Target, an AsnC family transcriptional regulator: MSKLDRYDLSILAELQRDARISNQELAERIGLSPSPCSRRVKQLEDDGYISRQVALLDRKMLGLSLTAYVLIGMDRHTPERFENFEAAIRTLPQVLECSLVTGMDADYQLKVVVPDMDHYQKLLLGHLTRIEGVTSVRSSFVLNQVLNSTELPLTHLRS

Starting nanobody, numbered sequentially along the chain: EVQLVESGGGLVQAGGSLRLSCAASGFSVSTEDMYWYRQAPGKEREWVAAIMSGGLKFYADSVKGRFTISRDNSKNTVYLQMNSLKPEDTAVYYCNVLLTTSDRKLVNYWGQGTQVTVSS

Structure prediction before any mutation:
């Protein structure tokens, strides 16, 4: 934490925007020579600041036109109920996020991506409603995705 | 005590119109997500239209622009207005709701269905 300097923060900022940037171009942008730049990137990876690198796909180009936020209520708030629910959710590739939440008169919030309402209905009726302990399911559909950034703010780390 | 009763089906020529009704009891249609499904002979039941508790409406691609889902809260009834009907719309149409019972069970309720037959 206090070990991240301005070069480290600049590296993280650049890699969040383009992880395929060459080491030479990255070094030029942040003001280091290539060797010390490469060592810093390696250290950031080893320390866990860079967790993984993946391609981001365009869901509209892939026909995944419906996004839903799903609020799930459970009959009991026990570890066994939560573990069973979470295990079941991990088997559903349509579910991109599953969070235990507060303040929503619900226990879990899911983010689900499907091609259309028909696919969502099959997921809902064939899987989500069949998980033991589920007492309520409320769906909110995304009409317009105004912002969907993967870039984390780093300003609190600057001195 | 939850019941869904569909009506308004019948025989109609292609290009015609029908309005289906789903009279609900035991819950309020104003606070629930409500659905229409249909099932043609020898085929799986397929989703047709939805009206969310907040009023947002969804339609299957095969019926967009021809069908309209609506509800009348004073009559506790959901409607499916079907215009420009085609022979492929021939099916039994079902109303559907997913509710939490008083004993905290999530139950999927279906009506008995109403037959729609579209002749060419």
């Amino acid at each position: 934490m206090s070990k991240l300097d301005r070069y480290d923060l600049s590296i993280l900022a650049e890699l969040q925007r383009d992880a395929r940037i060459s080491n030479q171009e990255l070094a030029e942008r942040i003001g280091l020579s290539p060797s010390p730049c490469s060592r810093r990137v390696k250290q950031l990876e080893d320390d866990g600041y860079i967790s993984r690198q993946v391609a981001l796909l365009d869901r509209k180009m892939l026909g995944l036109s419906l996004t839903a936020y799903v609020l799930i209520g459970m009959d009991r708030h026990t570890p066994e109920r939560f573990e069973n629910f979470e295990a079941a959710i991990r088997t559903l590739p349509q579910v991109l996020e599953c969070s235990l939440v507060t303040g929503m008169d619900a226990d879990y919030q899911l983010k689900v991506v499907v091609p259309d309402m028909d696919h969502y209905q099959k997921l809902l009726l064939g899987h989500l409603t069949r998980i033991e302990g589920v007492t309520s399911v409320r769906s909110s559909f995304v009409l317009n995705q105004v912002l969907n950034s993967t870039e984390l703010p780093l300003t609190h780390l600057r001195s | 005590e939850v019941q869904l009763v569909e009506s308004g089906g019948g025989l109609v020529q292609a290009g015609g119109s029908l309005r289906l009704s789903c009279a609900a009891s035991g819950f309020s249609v104003s606070t629930e997500d409500m659905y229409w499904y249909r099932q043609a002979p020898g085929k799986e039941r397929e989703w047709v239209a939805a009206i969310m508790s907040g009023g947002l409406k969804f339609y299957a691609d095969s019926v967009k622009g021809r069908f309209t889902i609506s509800r009348d809260n004073s009559k506790n009834t959901v409607y499916l207005q079907m215009n420009s009907l085609k022979p492929e719309d021939t099916a039994v149409y079902y109303c559907n709701v997913l509710l939490t019972t008083s004993d905290r069970k999530l139950v999927n309720y279906w009506g008995q269905g109403t037959q729609v037959t579209v002749s060419s």

All structures and binding effects here are predicted by computation, and none is measured.

## Mutant 1: S53R and N108V

The model suggests that S53R with N108V leaves affinity higher than before. In CDR3, N108 only grazes the target's helical L125, whereas valine rests against it, a plausible hydrophobic gain. In CDR2, S53 has no steady partner, and arginine puts a like charge near the target's R138. The two effects cannot be separated, and the pair becomes the parent.

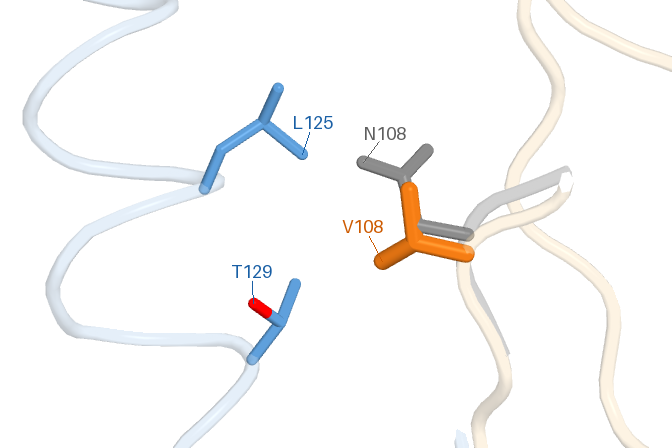
N108V beside target L125 and T129, with the old side chain gray, the new one orange and target residues blue. Only one of the repeated predictions is pictured each time, with dashes for its possible hydrogen bonds; the description keeps to bonds found in a majority of the models.

## Mutant 2: F58V and T100H

For F58V with T100H, the model expects binding to fall sharply, and it finds no reliable placement for the nanobody. In the parent, F58 in CDR2 covers target M117 and F141, while T100 in CDR3 hydrogen-bonds to the backbone of target T135. Losing the ring or the hydroxyl could be responsible. The parent stays.

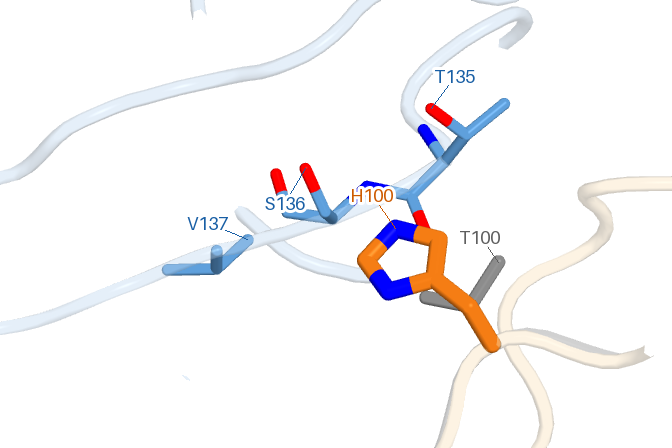
T100H laid onto the parent's pose, with target T135, S136 and V137.

## Mutant 3: M52V and R53K

Logged M52V and R53K, both in CDR2. Predicted affinity: maintained. Valine keeps methionine's contact with target F141, so a smaller hydrophobic residue seems adequate here. Lysine only brushes target S139 and avoids arginine's close approach to target R138, with no net benefit for the pair. Neither is kept.

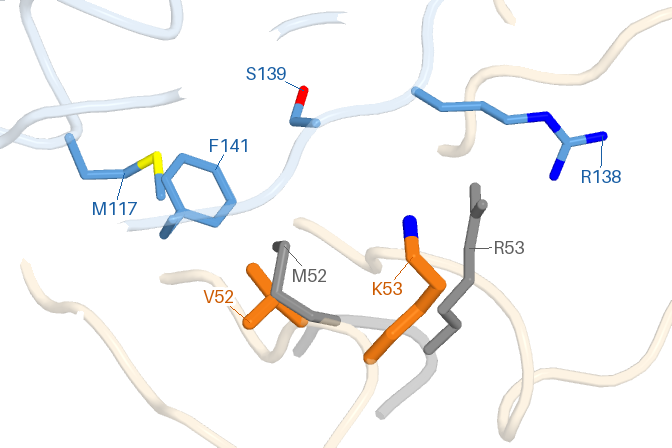
M52V and R53K with target M117, R138, S139 and F141.

## Mutant 4: L98Q

The model suggests that L98Q leaves affinity far lower than before. The CDR3 leucine lies against target L124, L125 and T129, and glutamine retains only L125. The binder's R104 also loses its hydrogen bond to the backbone of target D75. A polar amide probably suits this largely hydrophobic helical surface poorly, and leucine stays.

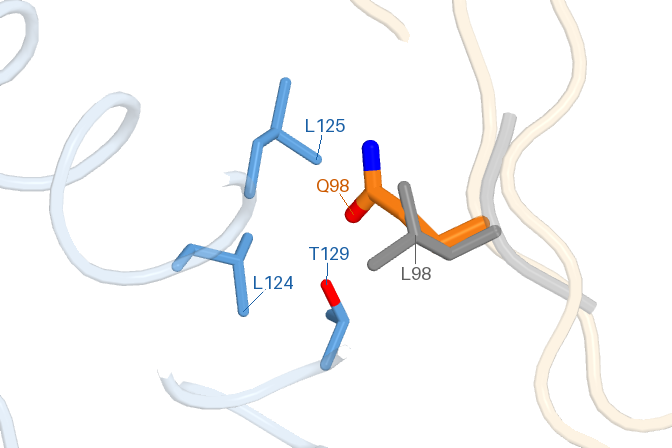
L98Q with target L124, L125 and T129.

## Mutant 5: Y35L

For Y35L, the model expects binding to rise. Both side chains at this CDR1 position touch target Q121. Elsewhere, binder F58 picks up target L66, and binder D61 is no longer close to the like charge of target D116, although binder Y37 and W47 lose contact with target L125 and Q121, respectively. These mixed shifts give no clear explanation. This mutant becomes the parent.

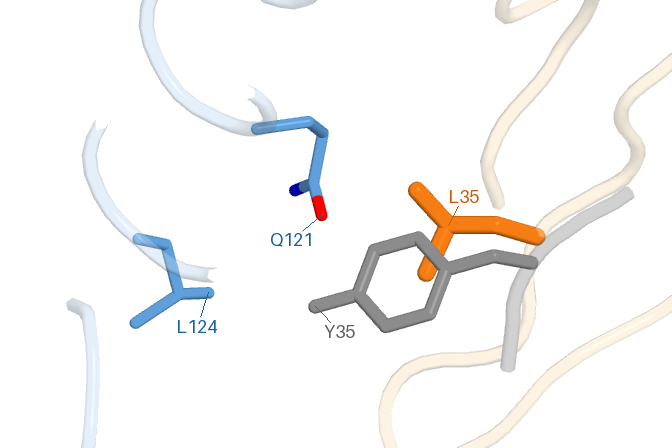
Y35L with target Q121 and L124.

## Mutant 6: K57T

Logged K57T. Predicted affinity: maintained. Neither residue at this CDR2 position makes lasting contact with the target, which probably explains the tolerance. Binder R104 loses a hydrogen bond to the backbone of target M74 at no evident cost. The parent is unchanged.

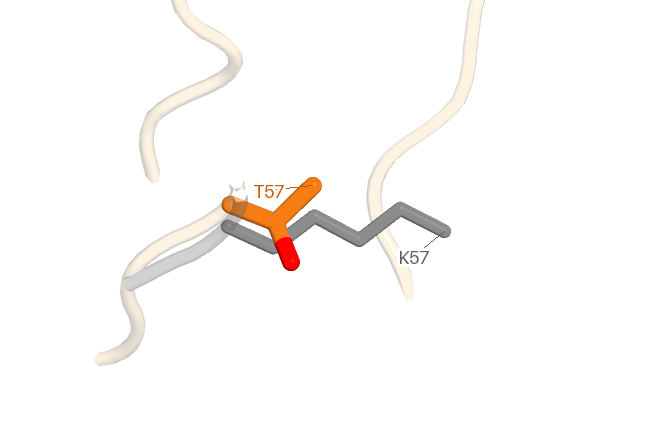
K57T, with no target residue near enough to draw.

## Mutant 7: R53W and L98F

The model suggests that R53W with L98F leaves affinity far lower than before, with no dependable structure for the complex. The parent's R53 leans on target R138 despite their shared charge, and its L98 meets target L124 and T129. Either aromatic replacement might fit badly, but the cause is unresolved. Both are dropped.

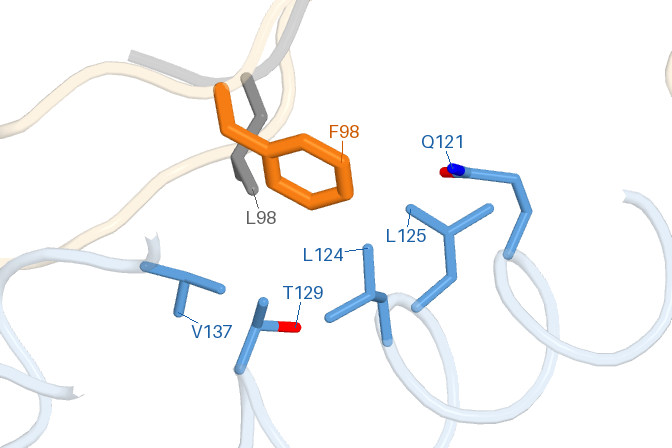
L98F with target Q121, L124, L125, T129 and V137.

## Mutant 8: S102R

For S102R, the model expects binding to hold. Serine at this CDR3 position has no steady target partner, and the longer, charged arginine finds none either. Serine stays.

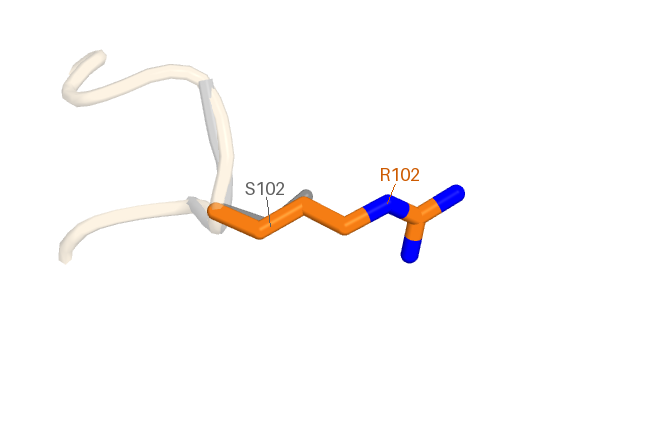
S102R, with no target residue within drawing range.

## Mutant 9: L56I and R104G

Logged L56I and R104G. Predicted affinity: worsened. In CDR2, isoleucine preserves leucine's contact with target L143. In CDR3, R104 lies along target D75 and hydrogen-bonds to the backbone of target M74 and D75, whereas glycine merely skims target T135. The missing arginine is the likelier cause, though it is not tested alone. The parent stands.

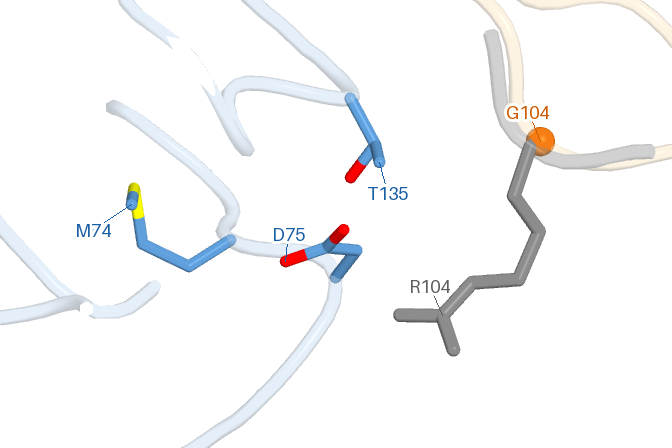
R104G with target M74, D75 and T135.

## Mutant 10: K57T and N96M

The model suggests that K57T with N96M leaves affinity far lower than before, and the binding mode becomes uncertain. The parent's N96, in CDR3, makes only glancing contact with target L125. K57T alone is about neutral, which points to methionine or to the combination in this parent, but the contacts supply no mechanism. The pair is not kept.

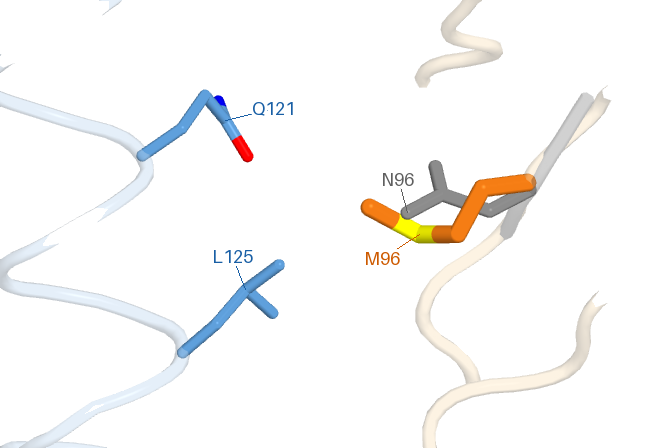
N96M superimposed on the parent's pose, with target Q121 and L125.

## Mutant 11: L35W and N96M

For L35W with N96M, the model expects binding to rise. Where L35 touches only target Q121, tryptophan spreads across target M117, Q121 and L124. M96 settles against target L125, and the framework joins in, with Y37 contacting target Q121 and L125, and W47 regaining Q121.

Fuller coverage of the helix is a plausible reason, though neither mutation is isolated. The contrast with mutant 10 suggests that the effect of M96 depends on the accompanying residues. This pair is carried forward as the parent.

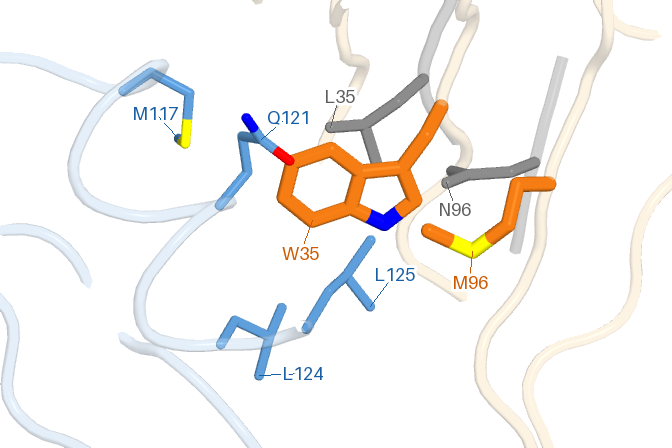
L35W and N96M with target M117, Q121, L124 and L125.

## Mutant 12: F58L

Logged F58L. Predicted affinity: greatly worsened. Leucine still meets target M117 and F141 but no longer reaches L66. The salt bridge from binder E32 to target R138 also disappears, and new contacts from binder V108 and W110 to target L125 do not compensate. Hydrophobicity alone seems insufficient here, with the broad phenyl ring probably needed to span the patch. F58 stays.

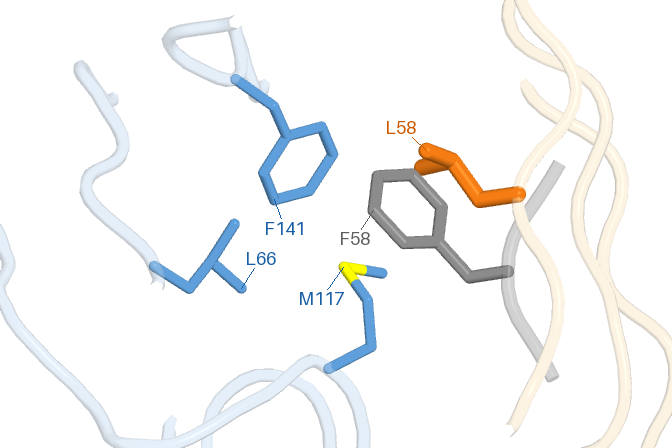
F58L with target L66, M117 and F141.

## Mutant 13: T100L

The model suggests that T100L leaves affinity lower than before. Leucine still touches target T135 but has no hydroxyl to bond with its backbone, and binder R104 loses its bond to target M74. This stretch of strand appears to favor a small hydrogen-bonding partner, so threonine is retained.

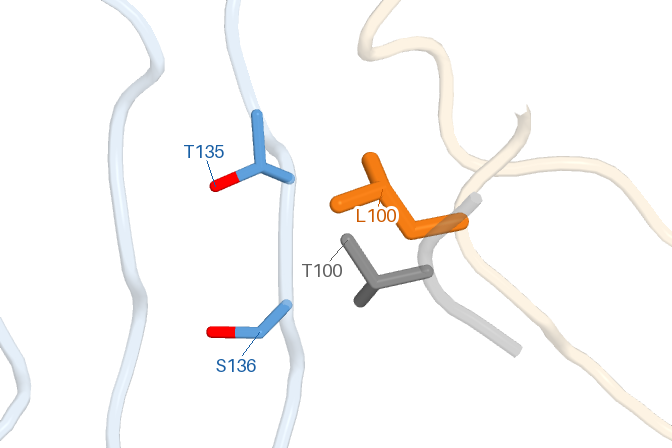
T100L with target T135 and S136.

## Mutant 14: T31P and W35Y

For T31P with W35Y, both in CDR1, the model expects binding to fall. The backbone of T31 hydrogen-bonds to target R138, and proline loses that link. Tyrosine keeps target Q121 but gives up tryptophan's reach to M117 and L124. Either loss could contribute, and the parent remains.

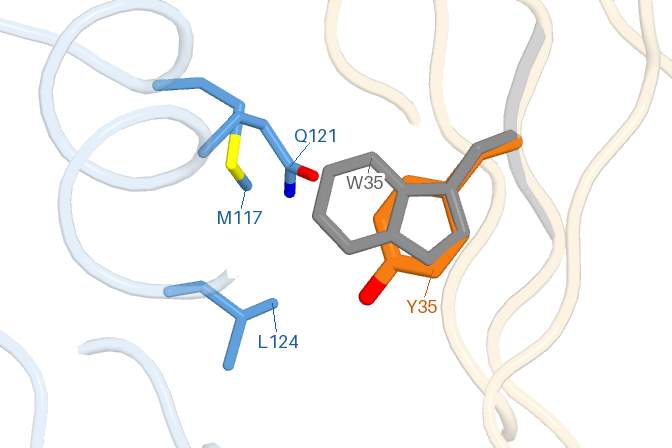
W35Y with target M117, Q121 and L124.

## Mutant 15: L56V and F58L

Logged L56V and F58L. Predicted affinity: greatly worsened. V56 still contacts target L143, but L58 keeps only target F141, losing L66 and M117. A new salt bridge between binder E44 and target K122 does not rescue the design. F58L alone causes a large predicted drop, so little can be concluded about valine. Neither is kept.

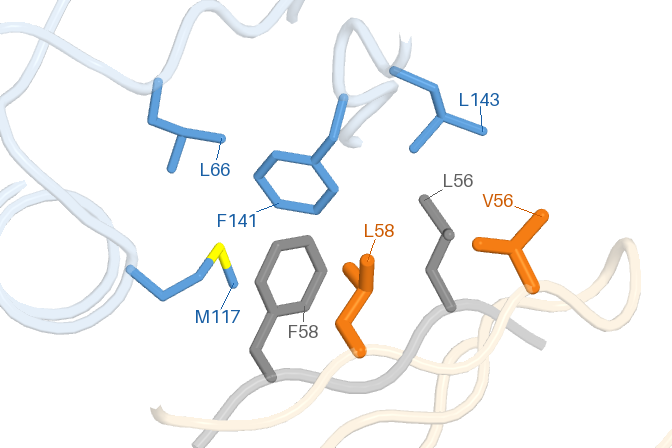
F58L and L56V with target L66, M117, F141 and L143.

## Mutant 16: F58P and L106P

The model suggests that F58P with L106P leaves affinity far lower than before. P58 holds only target M117, surrendering L66 and F141. In CDR3, P106 keeps leucine's contacts with target T129, V134 and T135 but loses S136. The result fits the other replacements of F58, although either proline could also strain the backbone. The parent stays.

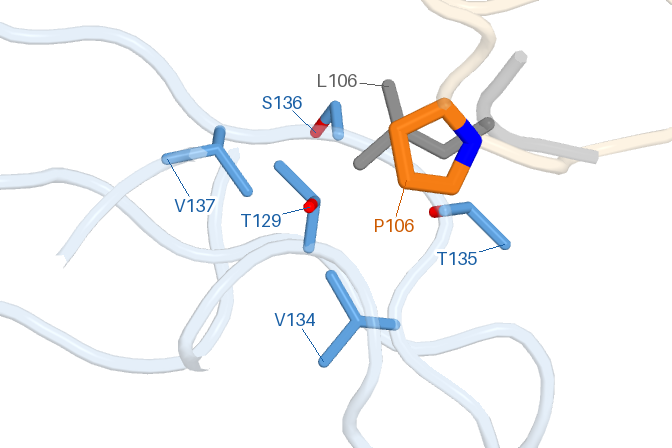
L106P with target T129, V134, T135, S136 and V137.

## Mutant 17: M52Y and L98Y

For M52Y with L98Y, the model expects binding to fall. Y52 keeps methionine's contacts with target M117 and F141 and adds S139. Y98 stays on target L124 but trades T129 for V137. Every mutant replacing L98 loses predicted affinity, making that change the likelier cause, though Y52 is not cleared. Both are dropped.

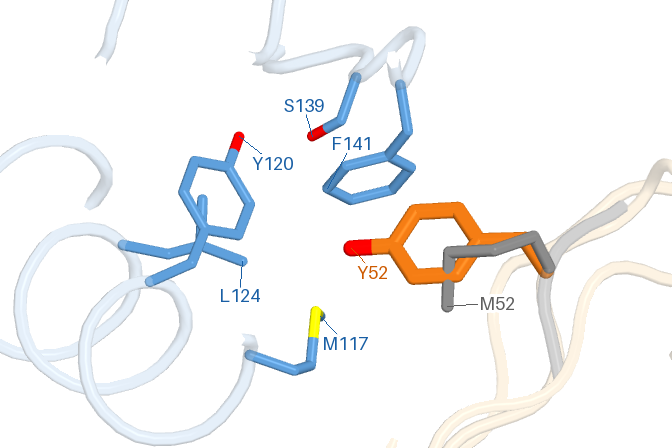
M52Y with target M117, Y120, L124, S139 and F141.

## Mutant 18: K105E

Logged K105E. Predicted affinity: maintained. This CDR3 lysine only skims target T135, and glutamate has no steady partner, so the charge reversal probably falls outside the working interface. Lysine stays.

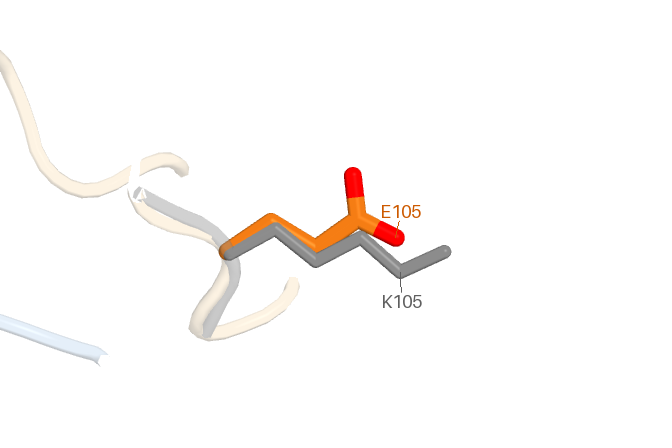
K105E, with no target residue close enough to show.

## What the predictions favor

The best design is mutant 11, which carries Y35W, S53R, N96M and N108V relative to the start. Its modelled interface is confident and its predicted binding is much stronger than the starting nanobody's.

Final sequence: EVQLVESGGGLVQAGGSLRLSCAASGFSVSTEDMWWYRQAPGKEREWVAAIMRGGLKFYADSVKGRFTISRDNSKNTVYLQMNSLKPEDTAVYYCMVLLTTSDRKLVVYWGQGTQVTVSS

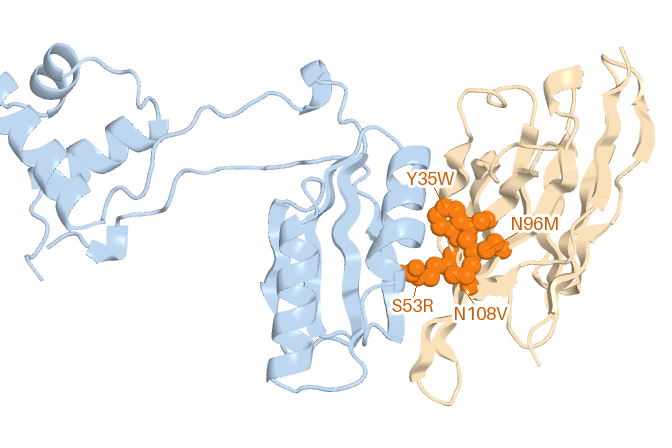
The whole final complex, with the target pale blue, the binder pale orange and side chains that differ from the start as orange spheres.

The predictions favor hydrophobic cover over the target's helical M117, Q121, L124, L125 and T129. The binder supplies it with leucine at 98 and the pairing of W35 with M96, supported by framework W47 and by Y37, which hydrogen-bonds to target Q121. Next to this, target L66, M117 and F141 call for phenylalanine at binder position 58. Smaller hydrophobic residues fill out the edges, with M52 on target F141, L56 on L143, and L106 on T129 and V134 through S136.

Around the target's strands, the predictions favor polar partners: threonine at binder position 100 for the T135 backbone, and probably arginine at 104 for the M74 and D75 backbone. Target R138 is met by the binder's T31 backbone and a salt bridge from E32.

The changes to avoid are removing the ring at binder position 58, putting glutamine at 98 and replacing the hydroxyl at 100 with a purely hydrophobic group. Aromatics at 98, glycine at 104 and prolines at 31 or 106 are suspect, though tested only in pairs, and M96 cannot be assumed to help without W35. The substitutions tried singly at 57, 102 and 105, which make little or no target contact, leave predicted binding about the same.